Mutating a minibinder against a Streptomyces DUF551 domain-containing protein

The target was a DUF551 domain-containing protein from Streptomyces: MSEFIMPAGEEAHEILLDIAEEMVTIFHISRAEAVARINQAWGTQSFDEEPILLGHELPEHWAYAIYYVGDVPYWEAAADRSQWQVKEPPPSNSPMWTINPDA

The starting minibinder was: NNDSGLTSEEKAEKKKQRKHLKRAIRLYHQLVELYNNGDGEGAEEILSLIYKVKGQIEDIIKIYFPDEDFVLQ

Co-folded model of the target and the binder:
């Protein structure tokens, strides 16, 4: 069973895994939380058919788009990141948490 | 290989960009196929995406793989 709740073909699944890895690395969150946030953002999408539109951006782009409220200038070294608002993670009882965070 | 003299960080970035490039090239061909096999509905939107993805591919090649030859049809 896939840890992502939306339909995804093989390539899209690899991209979703890469996005989760970027989120763990960049934001220092658990993999369980990264997956839950992806499920919250895109749980109603479908990625099981071509064209695989996820592939036109780096996983880093999607990681920032999922994690922060609005568009944040993550590419700008001088940006004041303390003003960026982090989206709330899904509630702890949400079905978006497909991975047990208490590994 | 062309990675001589790159830092570990630069090698990692180039690896990420190569993976992205391969995905973008596949997407380009998928969009072209969708455009060619379509009935005209949404054709302008599909063409706009084709041009956008083509531009991204060309930029990635220019910045990260300038000594490699790539051909898009």
């Amino acid at each position: 069973m896939s840890e992502f709740i939306m339909p995804a073909g093989e390539e899209a699944h690899e991209i979703l895994l890469d996005i989760a890895e970027e989120m763990v690395t960049i934001f220092h969150i658990s993999r369980a939380e990264a997956v839950a946030r992806i499920n919250q953002a895109w749980g109603t999408q479908s990625f099981d058919e071509e064209p695989i539109l996820l592939g036109h951006e780096l996983p880093e782009h999607w990681a920032y788009a999922i994690y922060y409220v609005g568009d944040v200038p993550y590419w700008e070294a001088a940006a004041d990141r303390s003003q960026w608002q982090v989206k709330e993670p899904p509630p702890s009882n949400s079905p978006m948490w497909t991975i047990n965070p208490d590994a | 290989n062309n990675d001589s003299g790159l830092t570990s960080e630069e090698k990692a970035e180039k690896k990420k960009q190569r993976k992205h490039l391969k995905r973008a090239i596949r997407l380009y061909h998928q969009l072209v196929e969708l455009y060619n096999n379509g009935d005209g509905e949404g054709a302008e939107e599909i063409l706009s995406l084709i041009y956008k993805v083509k531009g991204q591919i060309e930029d990635i090649i220019k910045i990260y793989f300038p000594d490699e030859d790539f051909v898009l049809q």

All structures and binding effects described here came from computation rather than measurement.

Round 1 changed histidine 20 to tyrosine in the binder's first helix, and predicted binding improved. The histidine had lain against target His56, Glu57 and Leu58, hydrogen bonding to the His56 backbone. The tyrosine instead rested on target Leu58 and Pro59, a nonpolar patch that probably suited its larger ring, while binder Leu49 and Val53 gained contact with target His56. This became the current lead.

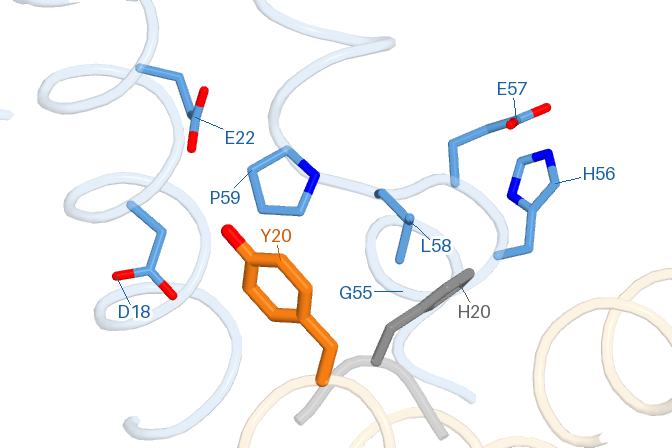
Histidine 20 to tyrosine near target His56, Leu58 and Pro59, with the old side chain gray, the new one orange and target residues blue. In every panel, a dashed line is a polar contact in that particular model; the text counts only contacts that most of the models share.

Round 2 combined lysine 16 to glycine with lysine 19 to histidine, and the model found binding far less likely. The lysines had formed salt bridges with target Glu22 and Asp18, respectively, and the variant could not be placed reliably. Lost charge pairing or a helix loosened by glycine could have been responsible.

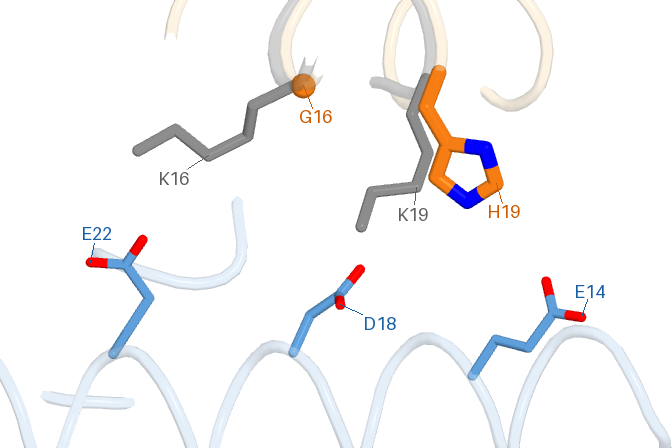
Lysine 16 to glycine and lysine 19 to histidine, overlaid on the earlier pose near target Asp18 and Glu22.

In round 3, tyrosine 20 to tryptophan greatly reduced predicted binding. The indole lay along target His56, Glu57 and Leu58 and hydrogen bonded to the Gly55 backbone, but no longer reached Pro59. Binder Leu49 and Lys52 both lost touch with target His56, suggesting that the bulkier ring held the second helix away.

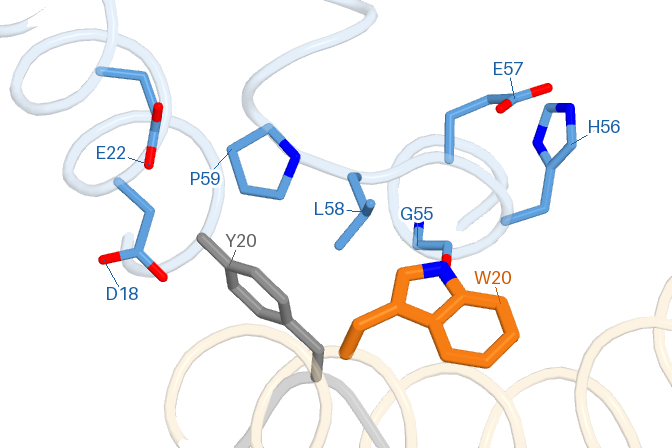
Tyrosine 20 to tryptophan beside target Gly55 through Pro59.

Round 4, leucine 34 to tyrosine, left predicted binding essentially unchanged. Either side chain, late in the first helix, sat against target Pro51, and a new contact between binder Leu27 and target Ile52 brought no evident benefit. The current lead kept its leucine.

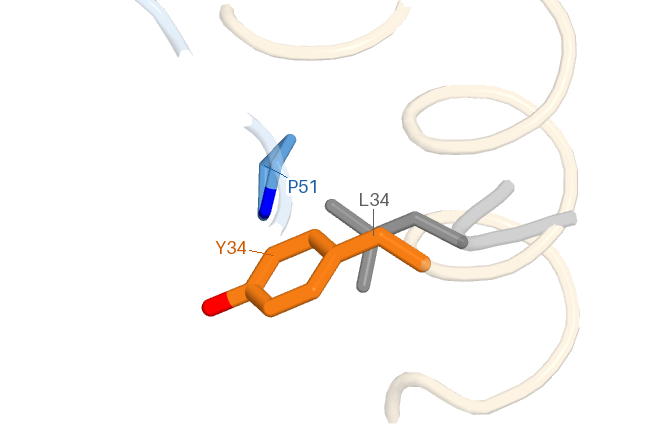
Leucine 34 to tyrosine beside target Pro51.

Round 5 paired lysine 19 to phenylalanine with leucine 34 to valine, making binding much less likely by the model. No dependable complex emerged. Phenylalanine could not replace the salt bridge to target Asp18, and valine might have been too short to reach target Pro51, but their effects were not separated.

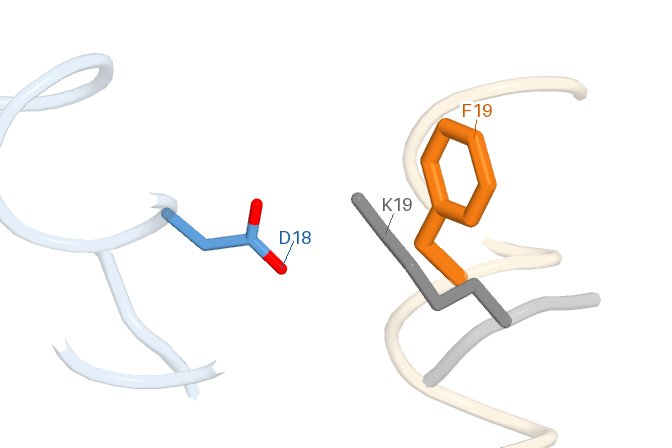
Lysine 19 to phenylalanine beside target Asp18.

Leucine 27 to alanine and leucine 31 to isoleucine, in round 6, were computed to be strongly unfavorable. Binder Leu27 had spanned target Pro51, Gly55 and His56, whereas alanine reached only His56, and binder residue 31 shifted from target Pro51 to Leu53. Binder Gln56 also traded its hydrogen bond with the target His56 backbone for one with Glu57. Poorer hydrophobic cover over the proline was a plausible cause.

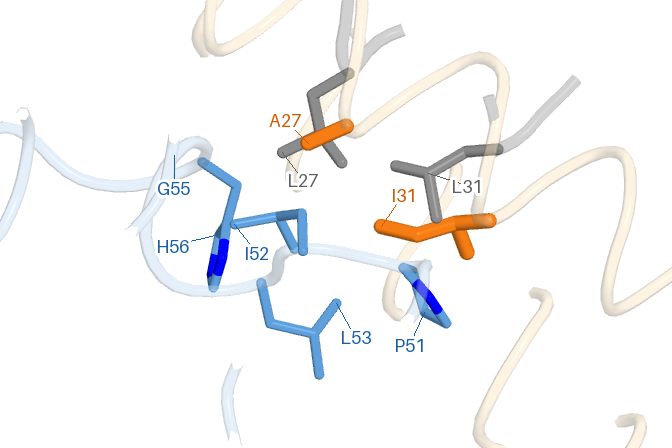
Leucine 27 to alanine and leucine 31 to isoleucine near target Pro51, Leu53 and His56.

Round 7 changed leucine 49 to arginine in the second helix, and predicted binding fell sharply. The leucine had leaned on target His56, while the variant had no trustworthy bound position. A long, charged side chain may have been hard to accommodate there, or may have disturbed the binder's own packing.

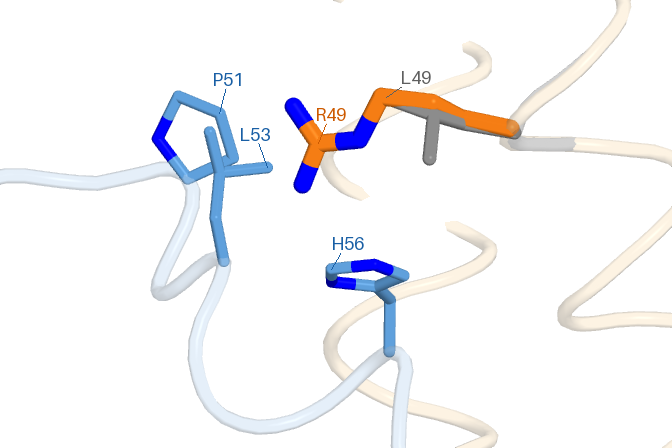
Leucine 49 to arginine, overlaid on the earlier pose near target Pro51, Leu53 and His56.

With arginine 23 to lysine and leucine 34 to isoleucine, the round 8 design was far less likely to bind, by the model. Binder Arg23 had lain across target Ile15 and paired with Asp18, and binder Leu34 had touched target Pro51. The variant's placement was uncertain. Since charge was conserved, the reach and hydrogen bonding of the guanidinium group may have mattered, although a beta-branched residue at 34 could also have hurt.

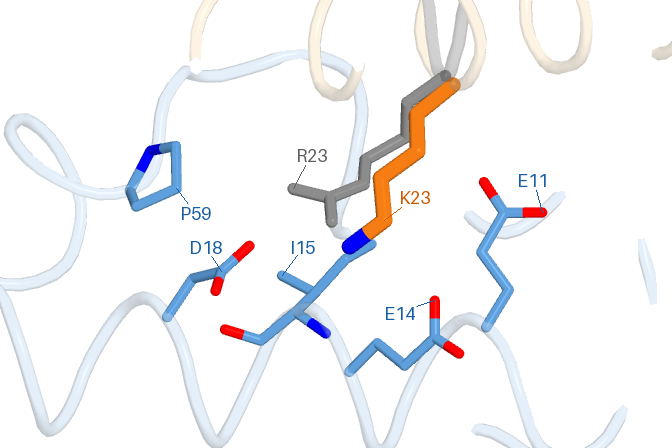
Arginine 23 to lysine, overlaid on the earlier pose near target Ile15 and Asp18.

Round 9 introduced glutamine 17 to histidine and alanine 24 to leucine, and the design was predicted to bind more tightly. Neither first-helix position had made steady contact before. Now His17 met target Leu58, and Leu24 met target His56. Binder Lys16 also reached target Leu58, and binder Tyr20 left target Pro59 to lie against His56 and hydrogen bond to its backbone. Fuller burial of this stretch probably outweighed the contacts lost from binder Leu27 to target Gly55 and from binder Leu49 to target His56. Both mutations passed into the current lead.

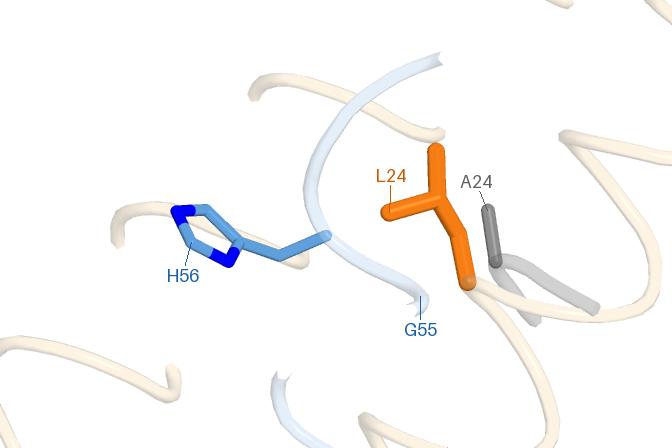
Alanine 24 to leucine beside target Gly55 and His56.

In round 10, lysine 16 to leucine with leucine 27 to arginine gave much weaker predicted binding. Residue 16 left target Leu58 and only grazed Glu22. Arg27 paired with target Glu11 and touched Ile52, giving up the leucine's hold on Pro51, Leu53 and His56. Binder Tyr20 moved off target His56 and Glu57 toward Asp18, Glu22 and Pro59. The new salt bridge apparently could not pay for this rearrangement.

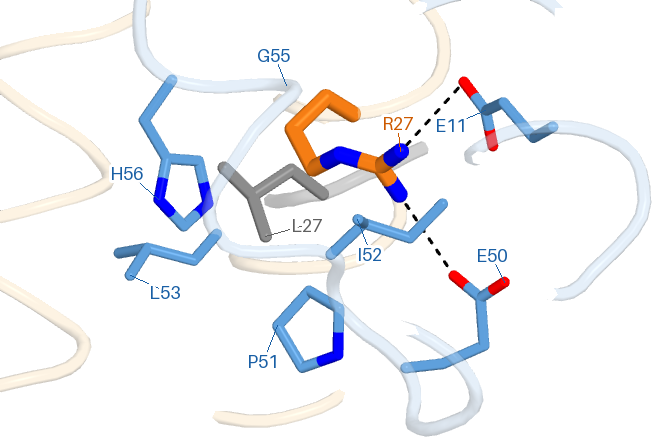
Leucine 27 to arginine among target Glu11, Pro51, Ile52 and His56.

Round 11 brought leucine 27 to phenylalanine together with leucine 34 to tyrosine, and predicted binding was greatly reduced. Phe27 kept the leucine's partners and added target Ile52, and Tyr34 stayed on target Pro51, but binder Gln56 lost its hydrogen bond to the target His56 backbone. Because Tyr34 alone had been neutral in an earlier lead, suspicion fell on the bulk of the phenylalanine.

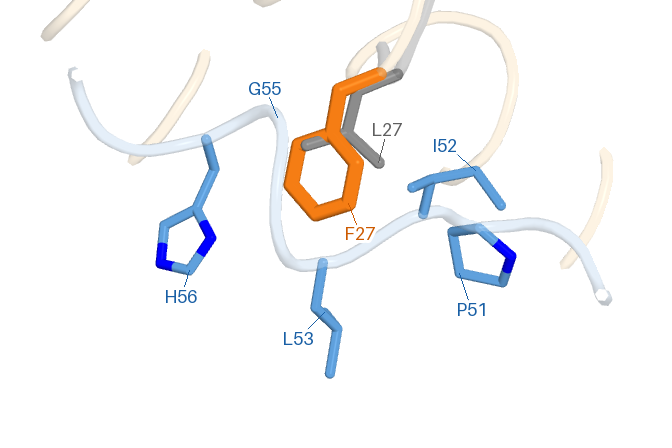
Leucine 27 to phenylalanine near target Pro51, Ile52, Leu53 and His56.

Threonine 7 to serine, in round 12, made no appreciable difference to predicted binding. This binder loop position had no persistent contact with the target in either form, so removing a methyl group presumably mattered little. The mutation was not kept.

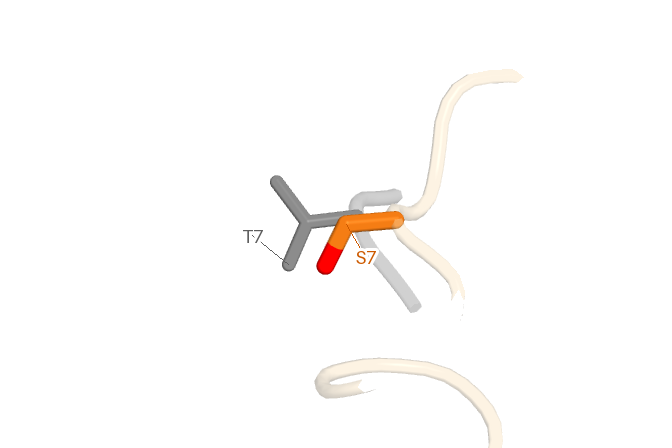
Threonine 7 to serine, with no target residue close enough to draw.

Round 13 tried arginine 26 to valine with leucine 34 to phenylalanine, and the design was predicted to bind more weakly. The arginine's salt bridge to target Glu11 gave way to a glancing touch from valine, while Phe34 remained on target Pro51. With an aromatic ring already tolerated at 34, the missing charge pair seemed the likelier cause.

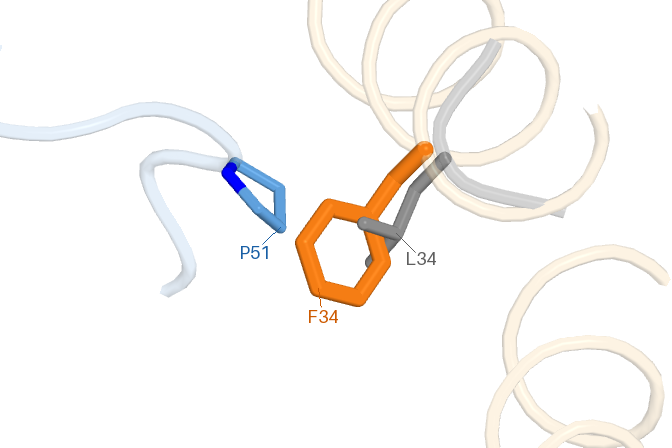
Leucine 34 to phenylalanine beside target Pro51.

In round 14, arginine 26 to histidine plus leucine 27 to phenylalanine was computed to be highly unfavorable. His26 offered target Glu11 a hydrogen bond in place of the salt bridge. Phe27 again added target Ile52, and binder Gln56 again lost the target His56 backbone. That recurrence suggested that a ring at 27 gained local contact at the expense of the fit nearby.

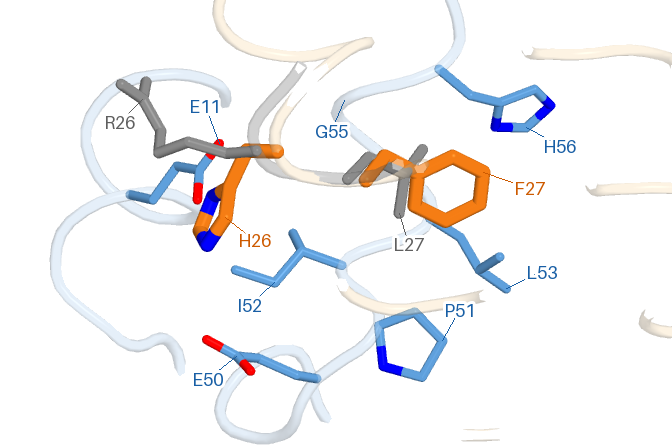
Arginine 26 to histidine and leucine 27 to phenylalanine near target Glu11, Ile52 and His56.

Round 15 changed arginine 23 to tyrosine and glutamine 30 to asparagine, and the model judged binding much less likely. It found no convincing arrangement of the two proteins. Tyrosine lacked the arginine's charge for target Asp18. Binder Gln30 had lain against target Glu50 and Pro51 while hydrogen bonding to the Ile52 backbone, which the shorter asparagine might not have reached.

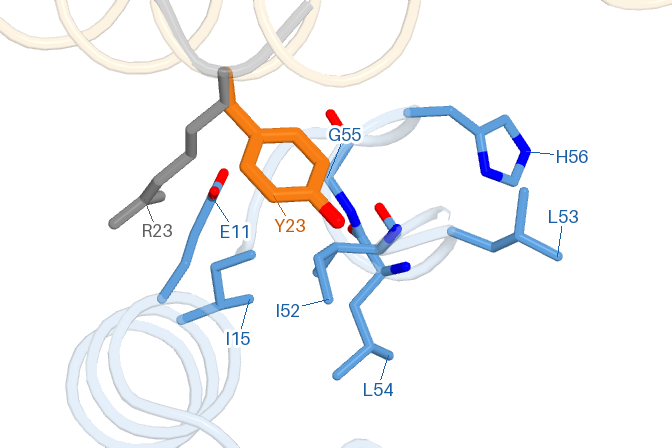
Arginine 23 to tyrosine, overlaid on the earlier pose near target Glu11, Ile15 and Ile52 through His56.

Tyrosine 20 to serine and arginine 23 to valine, in round 16, left predicted binding far weaker. The bound geometry was unresolved, but the pair removed both the ring covering target His56, Glu57 and Leu58 and the salt bridge to target Asp18. Two short side chains were unlikely to replace either interaction.

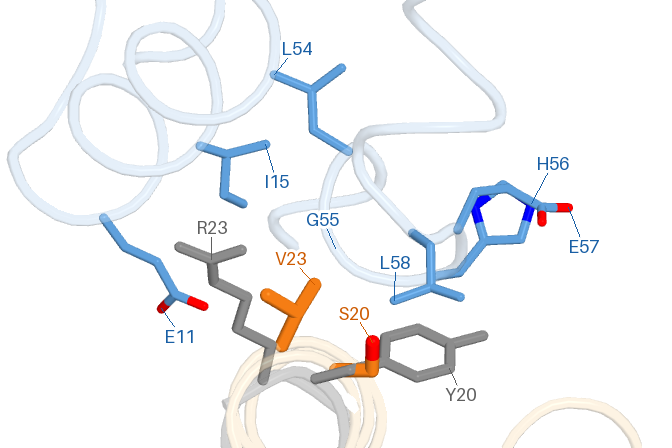
Tyrosine 20 to serine and arginine 23 to valine, overlaid on the earlier pose near target Ile15, His56 and Leu58.

Round 17 combined arginine 23 to glutamate with leucine 27 to asparagine, and predicted binding dropped steeply. Without a reliable complex, the explanation rested on chemistry. Glutamate put a negative charge where arginine had paired with target Asp18, and asparagine put a polar amide where leucine had covered target Pro51, Leu53 and His56.

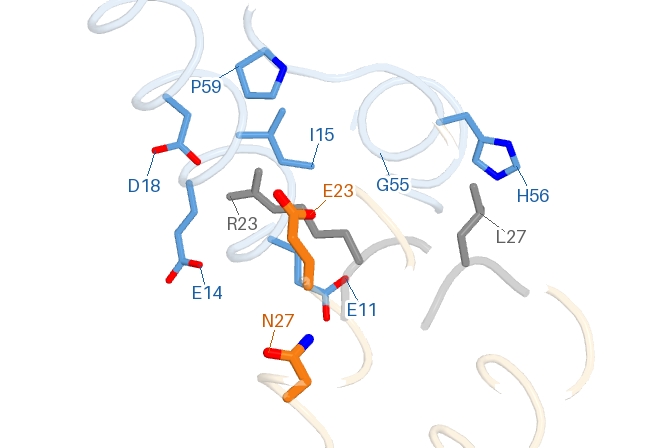
Arginine 23 to glutamate and leucine 27 to asparagine near target Ile15, Asp18 and His56.

Round 18 changed lysine 52 to methionine and glutamine 56 to lysine in the second helix, and predicted binding was stronger. Binder Lys52 had only brushed target His56, whereas the flexible, nonpolar methionine settled against it. Binder Lys56 preserved the glutamine's hydrogen bond to the target His56 backbone and added a salt bridge with target Glu57. Either gain could have contributed, and both mutations joined the current lead.

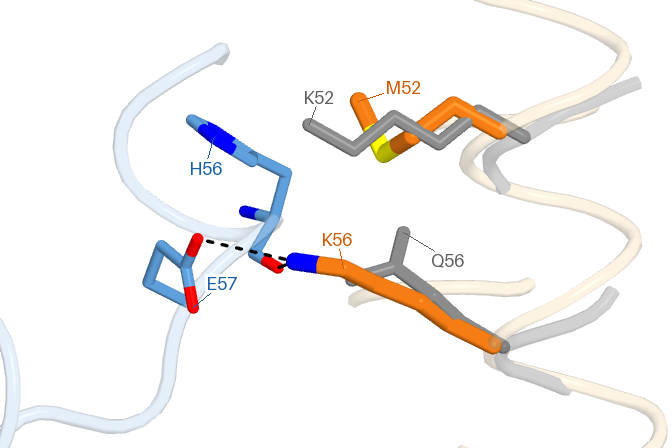
Lysine 52 to methionine and glutamine 56 to lysine beside target His56 and Glu57.

The best design overall came from round 18 and carried His17, Tyr20, Leu24, Met52 and Lys56. It was predicted to bind far more tightly than the starting design, with a confidently modelled interface. Its sequence was: NNDSGLTSEEKAEKKKHRKYLKRLIRLYHQLVELYNNGDGEGAEEILSLIYMVKGKIEDIIKIYFPDEDFVLQ

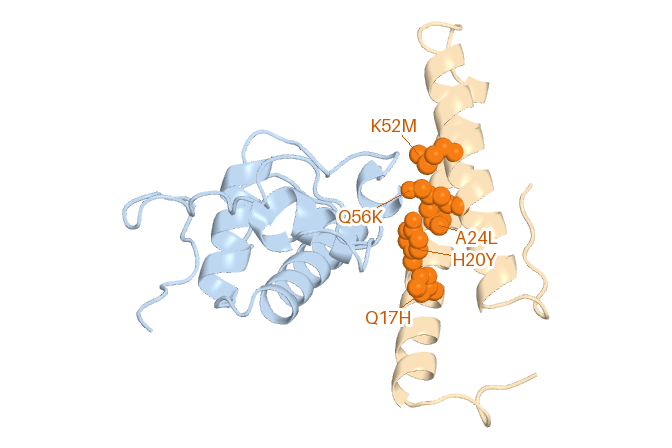
The final complex, with the target pale blue, the binder pale orange and side chains that differ from the start as orange spheres.

The predictions favored a binder that met the target's acidic residues with positive charges: Lys19 and Arg23 for target Asp18, Arg26 for target Glu11, and Lys56 for target Glu57. Every variant replacing Lys19, Arg23 or Arg26 fared worse, even with lysine at 23, though each carried a second mutation.

They also favored close packing around target His56 and Leu58, from tyrosine at binder position 20, the His17 and Leu24 pair, and Met52 alongside Lys56. Around target Pro51, the preferred arrangement kept binder leucines at 27 and 31 and a glutamine at 30 reaching the target Ile52 backbone, while position 34 accepted leucine or tyrosine. The clearest things to avoid were tryptophan at 20 and arginine at 49. On the less direct evidence of paired mutations, the predictions also argued against stripping the first helix of its salt bridges, or putting a small, polar, charged or aromatic side chain at 27.